# Changes to a nanobody against a Pseudomonas PII-like signaling protein

Target, a PII-like signaling protein from Pseudomonas (possibly one domain of it): MNGFQLTFFTEQSTNYQHLPLGEWLVDFAKRQGVLGATLVSGTEGLDHLGHLHTAHFLSGADHPVTVTISTDEIGCDRLLEALAKESFSLSHIKLPIEYGRVGQAKN

Starting nanobody (VHH): QVQLVESGGGLVQPGGRLRLSCAASGFTSPIDAMQWYRQSPGTERELVAAILIDTGETDYGDSVKGRFTISRDNAKTTVYLEMNSLKPEDTATYYCSAIVSMRRYWGRGTQVTVSS

This is the structural model for those sequences.
Amino acid sequence: MNGFQLTFFTEQSTNYQHLPLGEWLVDFAKRQGVLGATLVSGTEGLDHLGHLHTAHFLSGADHPVTVTISTDEIGCDRLLEALAKESFSLSHIKLPIEYGRVGQAKN
Amino acid sequence: QVQLVESGGGLVQPGGRLRLSCAASGFTSPIDAMQWYRQSPGTERELVAAILIDTGETDYGDSVKGRFTISRDNAKTTVYLEMNSLKPEDTATYYCSAIVSMRRYWGRGTQVTVSS
């Protein structure tokens, strides 16, 4: 199966419409008809400006969050068109992918 | 075999209403989401409405928000599209879509024509 993987980069402290932006994005993408979405919080990361982000409980530091979305072409086009109407700006990576299922279904 | 079968299309006057149904059958995995898309000749397929099967959360295309309602019959794996205040620009073939196990499935479509 051919499709796309979209990866969006944000931070735990970034909010949109009263939700953490990463969580908002997962819910929004699911409504747009993507195949799947995963939110991951990191303990450490370097952003595009060279800033180090760490997850330290006493520092109050902002840690990196990525949202990885698997989609087909229709879902990808729909999601990017819909996000273009929102009032934030997110860095993202779009990769062409081949996806499928492995393993045996138990009868 | 998996199937999505749309029904309820037809000819209606402007300002009228229609209810579309999409019956899903033959799926062995839970349906993650279902959507209605539409397409007019010479245009690309447009999302009309979507519903997450587990949560019941919905979303709508801008052109139909406030006029169309998507719903799900949990007992029968059927989704509906209630279309109110229909306009000539709503004329299109309406397609049901389902997301199951990282795959998209399509119905064959049903025609809706809004004309005086």
């Amino acid at each position: 199966m051919n499709g796309f993987q979209l990866t969006f980069f944000t931070e735990q402290s970034t909010n949109y419409q009263h939700l953490p932006l990463g969580e908002w994005l997962v819910d929004f993408a699911k409504r747009q008809g993507v195949l799947g979405a995963t939110l991951v919080s990191g303990t450490e990361g370097l952003d595009h400006l060279g800033h180090l982000h760490t997850a330290h409980f006493l520092s109050g530091a902002d840690h990196p969050v990525t949202v990885t979305i698997s989609t087909d072409e229709i879902g990808c086009d729909r999601l990017l068109e819909a996000l273009a109407k929102e009032s934030f700006s997110l860095s993202h990576i779009k990769l062409p992918i081949e996806y499928g299922r492995v393993g045996q279904a138990k009868n | 075999q998996v199937q999505l079968v749309e029904s309820g299309g037809g000819l209606v006057q402007p300002g009228g209403r229609l209810r579309l149904s999409c019956a899903a059958s033959g799926f062995t995995s839970p349906i993650d989401a279902m959507q209605w898309y539409r397409q007019s000749p010479g245009t690309e397929r447009e999302l009309v409405a979507a519903i997450l099967i587990d949560t019941g959360e919905t979303d709508y295309g801008d052109s139909v928000k406030g006029r169309f309602t998507i719903s799900r019959d949990n007992a029968k794996t059927t989704v509906y599209l209630e279309m109110n205040s229909l306009k000539p620009e709503d004329t299109a073939t309406y397609y049901c879509s389902a997301i199951v196990s990282m795959r998209r499935y399509w119905g064959r479509g049903t025609q809706v024509t809004v004309s005086s």

The site spans two helical stretches of the target, F28 to Q32 and I74 to K85, along with nearby strands and loops. Numbering runs sequentially along each chain, without an antibody scheme.

All structures and outcomes here are model predictions, and none is an experimental result. Each round changes the nanobody and is compared with the reference, the best design so far. The first reference is the starting design, which the model cannot place reliably on the target.

## Round 1: L to D at position 52

This CDR2 change ranks worse and is dropped. It trades a hydrophobic side chain for a short acid, but neither version docks convincingly, so contacts offer no explanation.

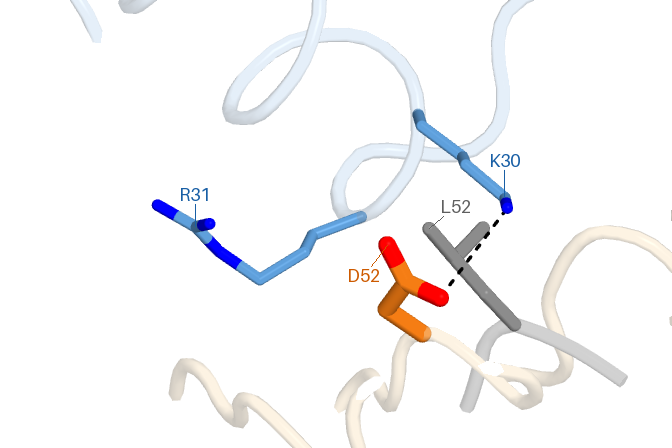
L to D at position 52 near target K30 and R31, with the old side chain gray, the new one orange and target residues blue. Only one of the repeated predictions is pictured each time, with dashes for its possible hydrogen bonds; the text goes by what most predictions agree on, which may be fewer bonds.

## Round 2: R to D at position 104

Reversing this CDR3 charge is predicted to impair binding. The placement stays uncertain, and the reference keeps its arginine.

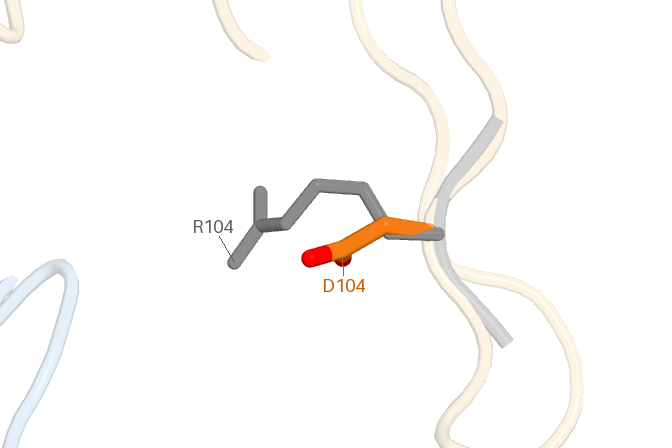
R to D at position 104, overlaid on the new pose, with no target residue close enough to draw.

## Round 3: D to Q at position 59, M to I at 102, R to K at 104

By the model, this variant is less likely to bind. CDR2 loses an acid, while CDR3 gains a branched side chain and keeps its charge. No dependable interface appears.

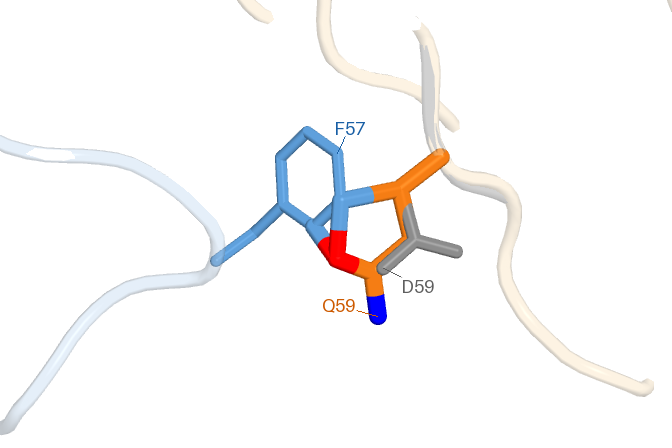
D to Q at position 59, overlaid on the new pose, with target F57.

## Round 4: D to H at position 59, R to K at 103, R to G at 104

The set is predicted to be harmful. It removes a CDR2 acid and a CDR3 positive charge, and the pose remains unresolved.

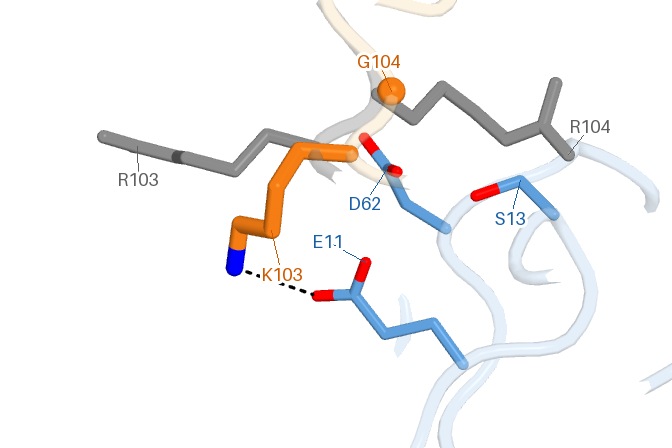
R to K at position 103 and R to G at 104, overlaid on the new pose, with target E11, S13 and D62.

## Round 5: I to W at position 99, M to I at 102, R to N at 104

Together these rank worse. A bulkier, less positive CDR3 still finds no clear place on the target.

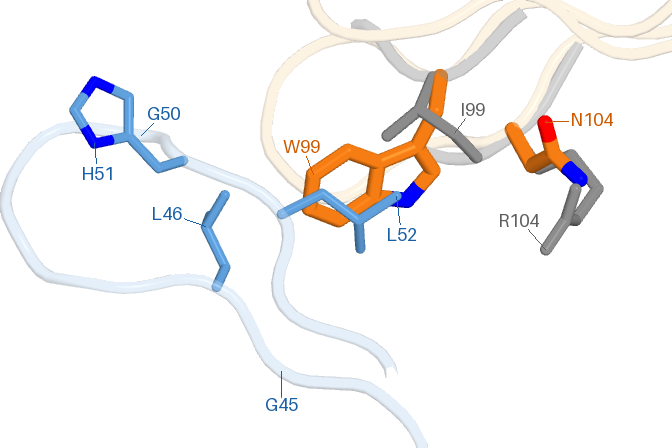
I to W at position 99 and R to N at 104, overlaid on the new pose, with target L46, H51 and L52.

## Round 6: D to Y at position 59, I to M at 99

The pair is predicted to impair binding. An aromatic ring in CDR2 and a more flexible side chain in CDR3 yield no trustworthy contacts.

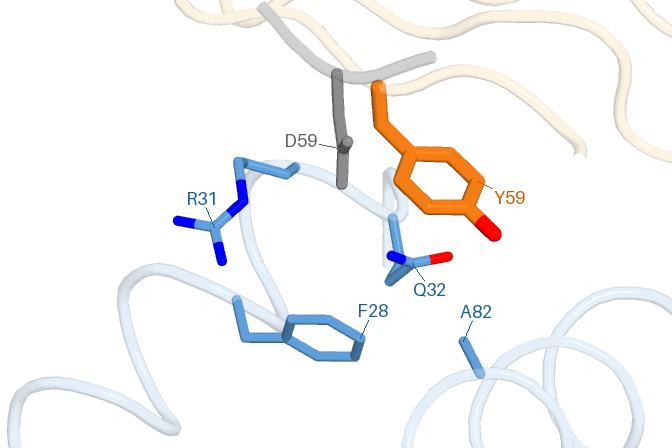
D to Y at position 59, with target F28, R31, Q32 and A82.

## Round 7: S to E at position 101, M to Y at 102, R to N at 104

The model finds this design less likely to bind. CDR3 becomes more acidic and gains a ring, but the docking is too uncertain to interpret.

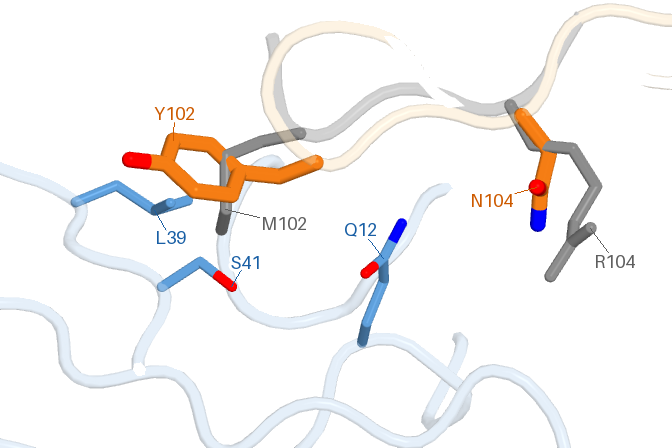
M to Y at position 102 and R to N at 104, overlaid on the new pose, with target Q12, L39 and S41.

## Round 8: L to F at position 52, S to G at 101, R to I at 103

These changes rank worse. They make CDR2 bulkier and CDR3 less polar without settling the pose, so the starting design remains the reference.

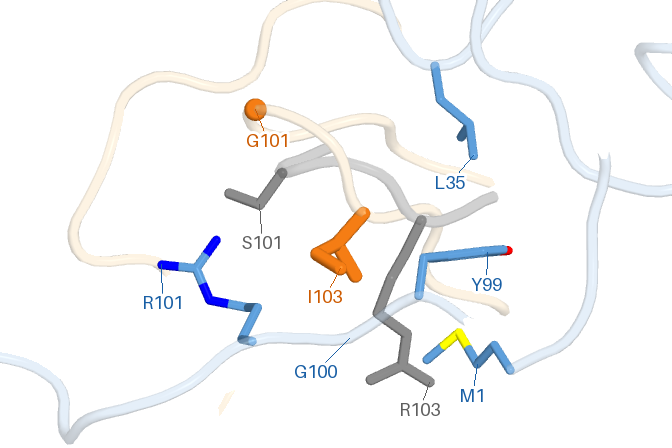
S to G at position 101 and R to I at 103, with target M1, L35, Y99 and R101.

## Round 9: R to V at position 103

Valine here is predicted to be harmful. Replacing this CDR3 charge with a small hydrophobic group leaves the nanobody without a defined position.

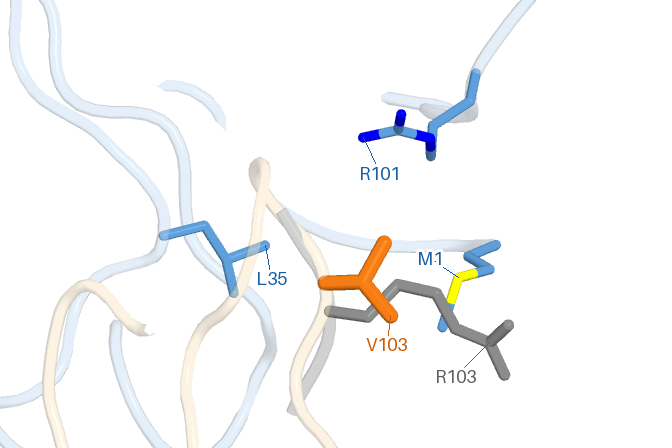
R to V at position 103, with target M1, L35 and R101.

## Round 10: R to E at position 103

Glutamate here is predicted to improve binding, and the variant becomes the reference. A credible pose emerges, with binder E103 lying against target M1 and forming a salt bridge with target R101. Since valine did not help, the gain probably comes from supplying an opposite charge, beyond simply removing the arginine.

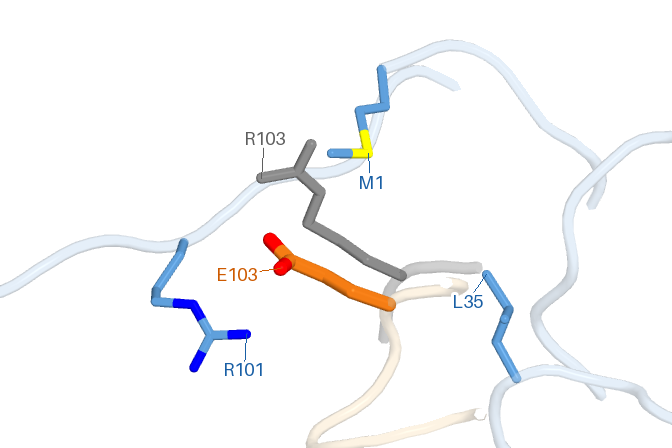
R to E at position 103, with target M1, L35 and R101.

## Round 11: S to W at position 101, M to V at 102, R to T at 104

This variant ranks far worse and loses the pose. In the reference, binder S101 makes a backbone hydrogen bond to target R101, and binder M102 rests on target L35. Binder R104 forms a salt bridge with target D72 and a hydrogen bond to the backbone of target G33. Threonine is too short and neutral to copy that pairing, though any of the three changes could be responsible.

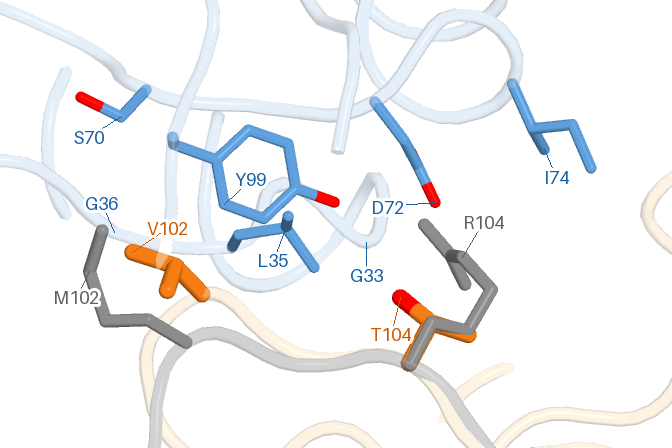
M to V at position 102 and R to T at 104, overlaid on the earlier pose, with target G33, L35, D72 and Y99.

## Round 12: L to D at position 52, S to D at 101, M to F at 102

By the model, this design is more likely to bind, and it takes over as the reference. Binder D52 keeps leucine's contacts with target K30 and R31 and adds a salt bridge to K30. Binder F102 reaches target Y99 as well as L35, a hydrophobic surface that suits a ring. Binder D101 only grazes target R101.

The pose shifts: binder A33 and Q35 gain contacts at target R31 and Q32, while binder E103 leaves target M1 and binder R104 loses its hydrogen bond to target G33. D52 ranked worse alone in round 1, so either its value depends on context or its companions supply the gain.

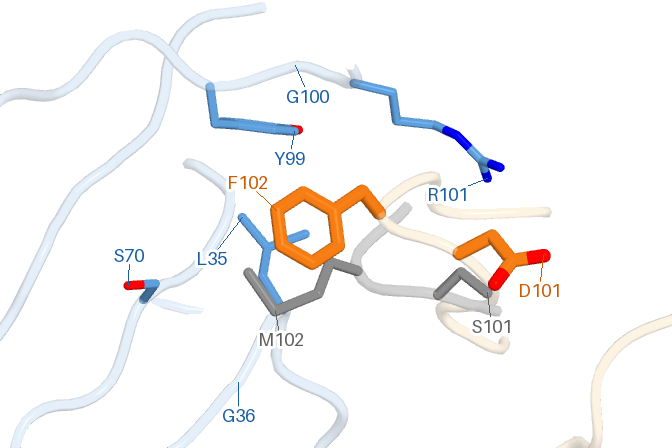
S to D at position 101 and M to F at 102, with target L35, S70, Y99 and R101.

## Round 13: S to W at position 29, V to A at 100

The pair is predicted to be helpful and is carried forward. Neither position, in CDR1 and CDR3 respectively, touches the target consistently before or after, so the effect is probably indirect.

Elsewhere, binder D59 trades contact with target F28 for a salt bridge to target R78, binder F102 reaches target S70, and binder R104 regains its bond to target G33. Binder Q35 loses a hydrogen bond, but binder E57 no longer sits near the like charge of target D27.

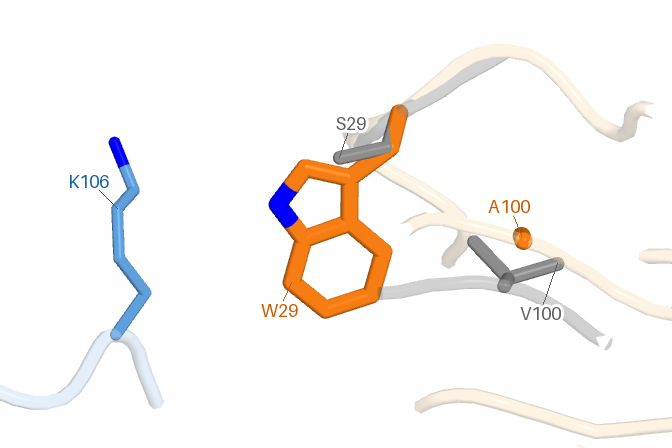
S to W at position 29 and V to A at 100, with target K106.

## Round 14: A to V at position 33, D to F at 52, E to D at 57

These changes are predicted to impair binding severely, and the model can no longer place the nanobody. All three positions faced target K30 or R31. Phenylalanine cannot replace the salt bridge from binder D52 to K30, aspartate shortens the acid that paired with R31, and valine adds bulk in CDR1. Their separate effects are unknown.

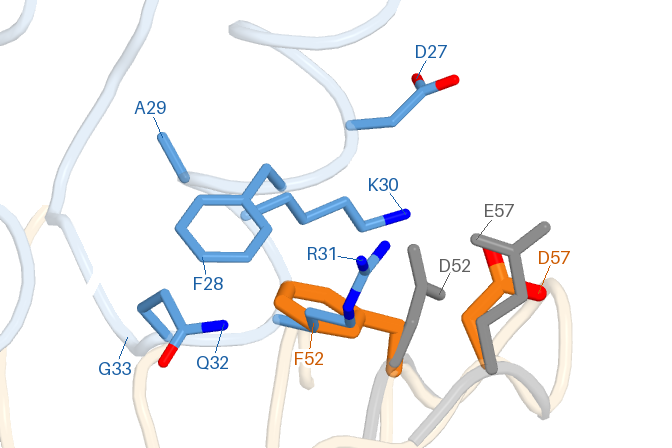
D to F at position 52 and E to D at 57, overlaid on the earlier pose, with target D27 through G33.

## Round 15: A to P at position 50, E to N at 57, T to S at 58

This CDR2 set ranks better and becomes the reference. Binder P50 sits against target R31 and Q32, where alanine only brushed R31. Binder N57 gives up the salt bridge to R31, and position 58 stays marginal.

Framework residues Y37 and R45 now engage target R78, while binder D59 leaves it and returns to target F28. A closer fit may outweigh the two lost salt bridges, but no change is isolated.

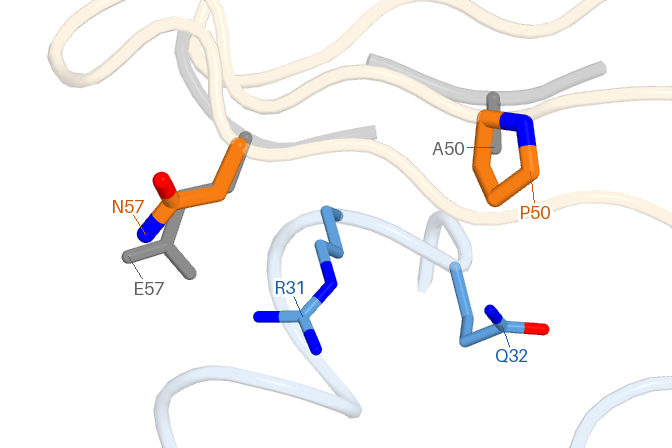
A to P at position 50 and E to N at 57, with target R31 and Q32.

## Round 16: P to L at position 50, N to T at 57

The model rates this pair less likely to bind, and the reference stands. Binder L50 contacts the same target residues as proline, binder T57 leans on target R31, and binder Q35 gains hydrogen bonds. However, binder R45 loses its backbone bond to target R78, and binder D59 leaves target F28. The larger leucine may disturb the fit, though the contacts do not settle it.

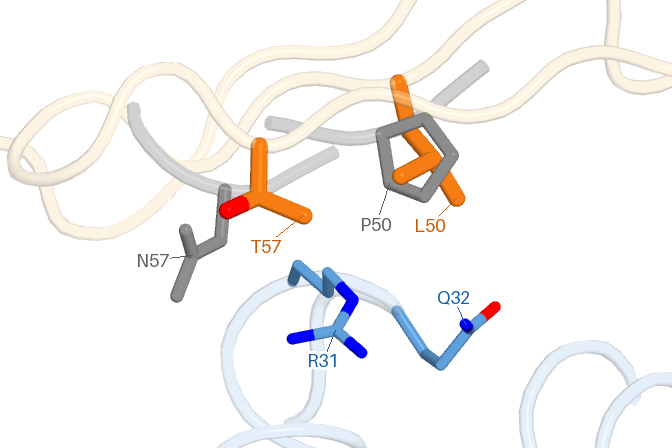
P to L at position 50 and N to T at 57, with target R31 and Q32.

## Round 17: N to D at position 57, F to Y at 102, R to G at 104

The combination is predicted to be very harmful, and no reliable pose survives. Glycine removes the binder side chain that paired with target D72 and lay on target I74. Tyrosine adds a hydroxyl where binder F102 fitted against target L35, G36, S70 and Y99. These are likelier causes than position 57, which hardly touched the target.

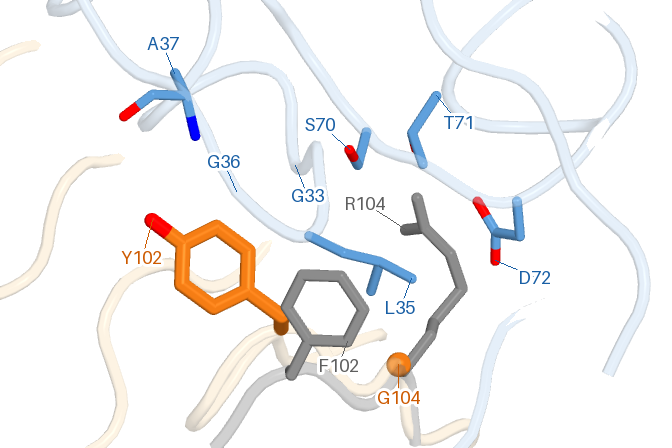
F to Y at position 102 and R to G at 104, overlaid on the earlier pose, with target G33, L35, S70 and D72.

## Round 18: M to I at position 34, D to F at 52, F to A at 102

This design ranks far worse, and its placement becomes uncertain. Binder M34 in CDR1 only skimmed target R31. The other changes remove the acid paired with target K30 and the ring covering target L35 and Y99, and either loss could explain the result.

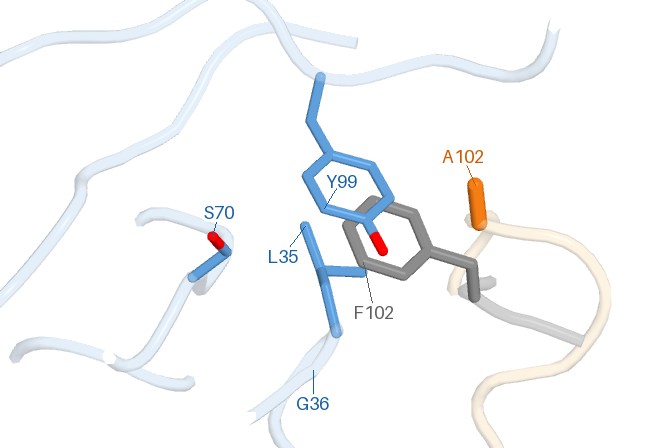
F to A at position 102, with target L35, G36, S70 and Y99.

## The final design

The best design is the round 15 variant: QVQLVESGGGLVQPGGRLRLSCAASGFTWPIDAMQWYRQSPGTERELVAPIDIDTGNSDYGDSVKGRFTISRDNAKTTVYLEMNSLKPEDTATYYCSAIADFERYWGRGTQVTVSS

It carries W29, P50, D52, N57, S58, A100, D101, F102 and E103. It ranks far better than the start, and its predicted interface is confident.

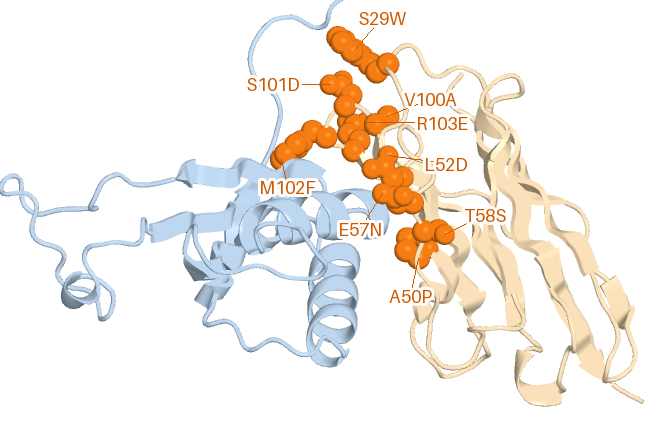
The final complex, with the target pale blue, the binder pale orange and side chains that differ from the start as orange spheres.

## What the target wants

The predictions favor acids facing the target's basic residues. Binder D52 and D54 pair with target K30, D59 with R31, and framework E44 and D62 with R78 and K85. An acid at binder position 103 first brought a clear pose, although in the final model it is D101 that pairs with target R101. Target D72 calls for the opposite charge, supplied by binder R104.

The models also favor nonpolar contact: binder F102 over target L35 and Y99, I99 beside target G33 and L35, and a compact P50 against target R31 and Q32. Framework Y37 and W106 cover target I74.

By these predictions, the changes to avoid are replacing binder R104, putting phenylalanine at 52, and exchanging F102 for alanine or tyrosine. Most of that evidence comes from combined changes, so the cost of each alone is uncertain.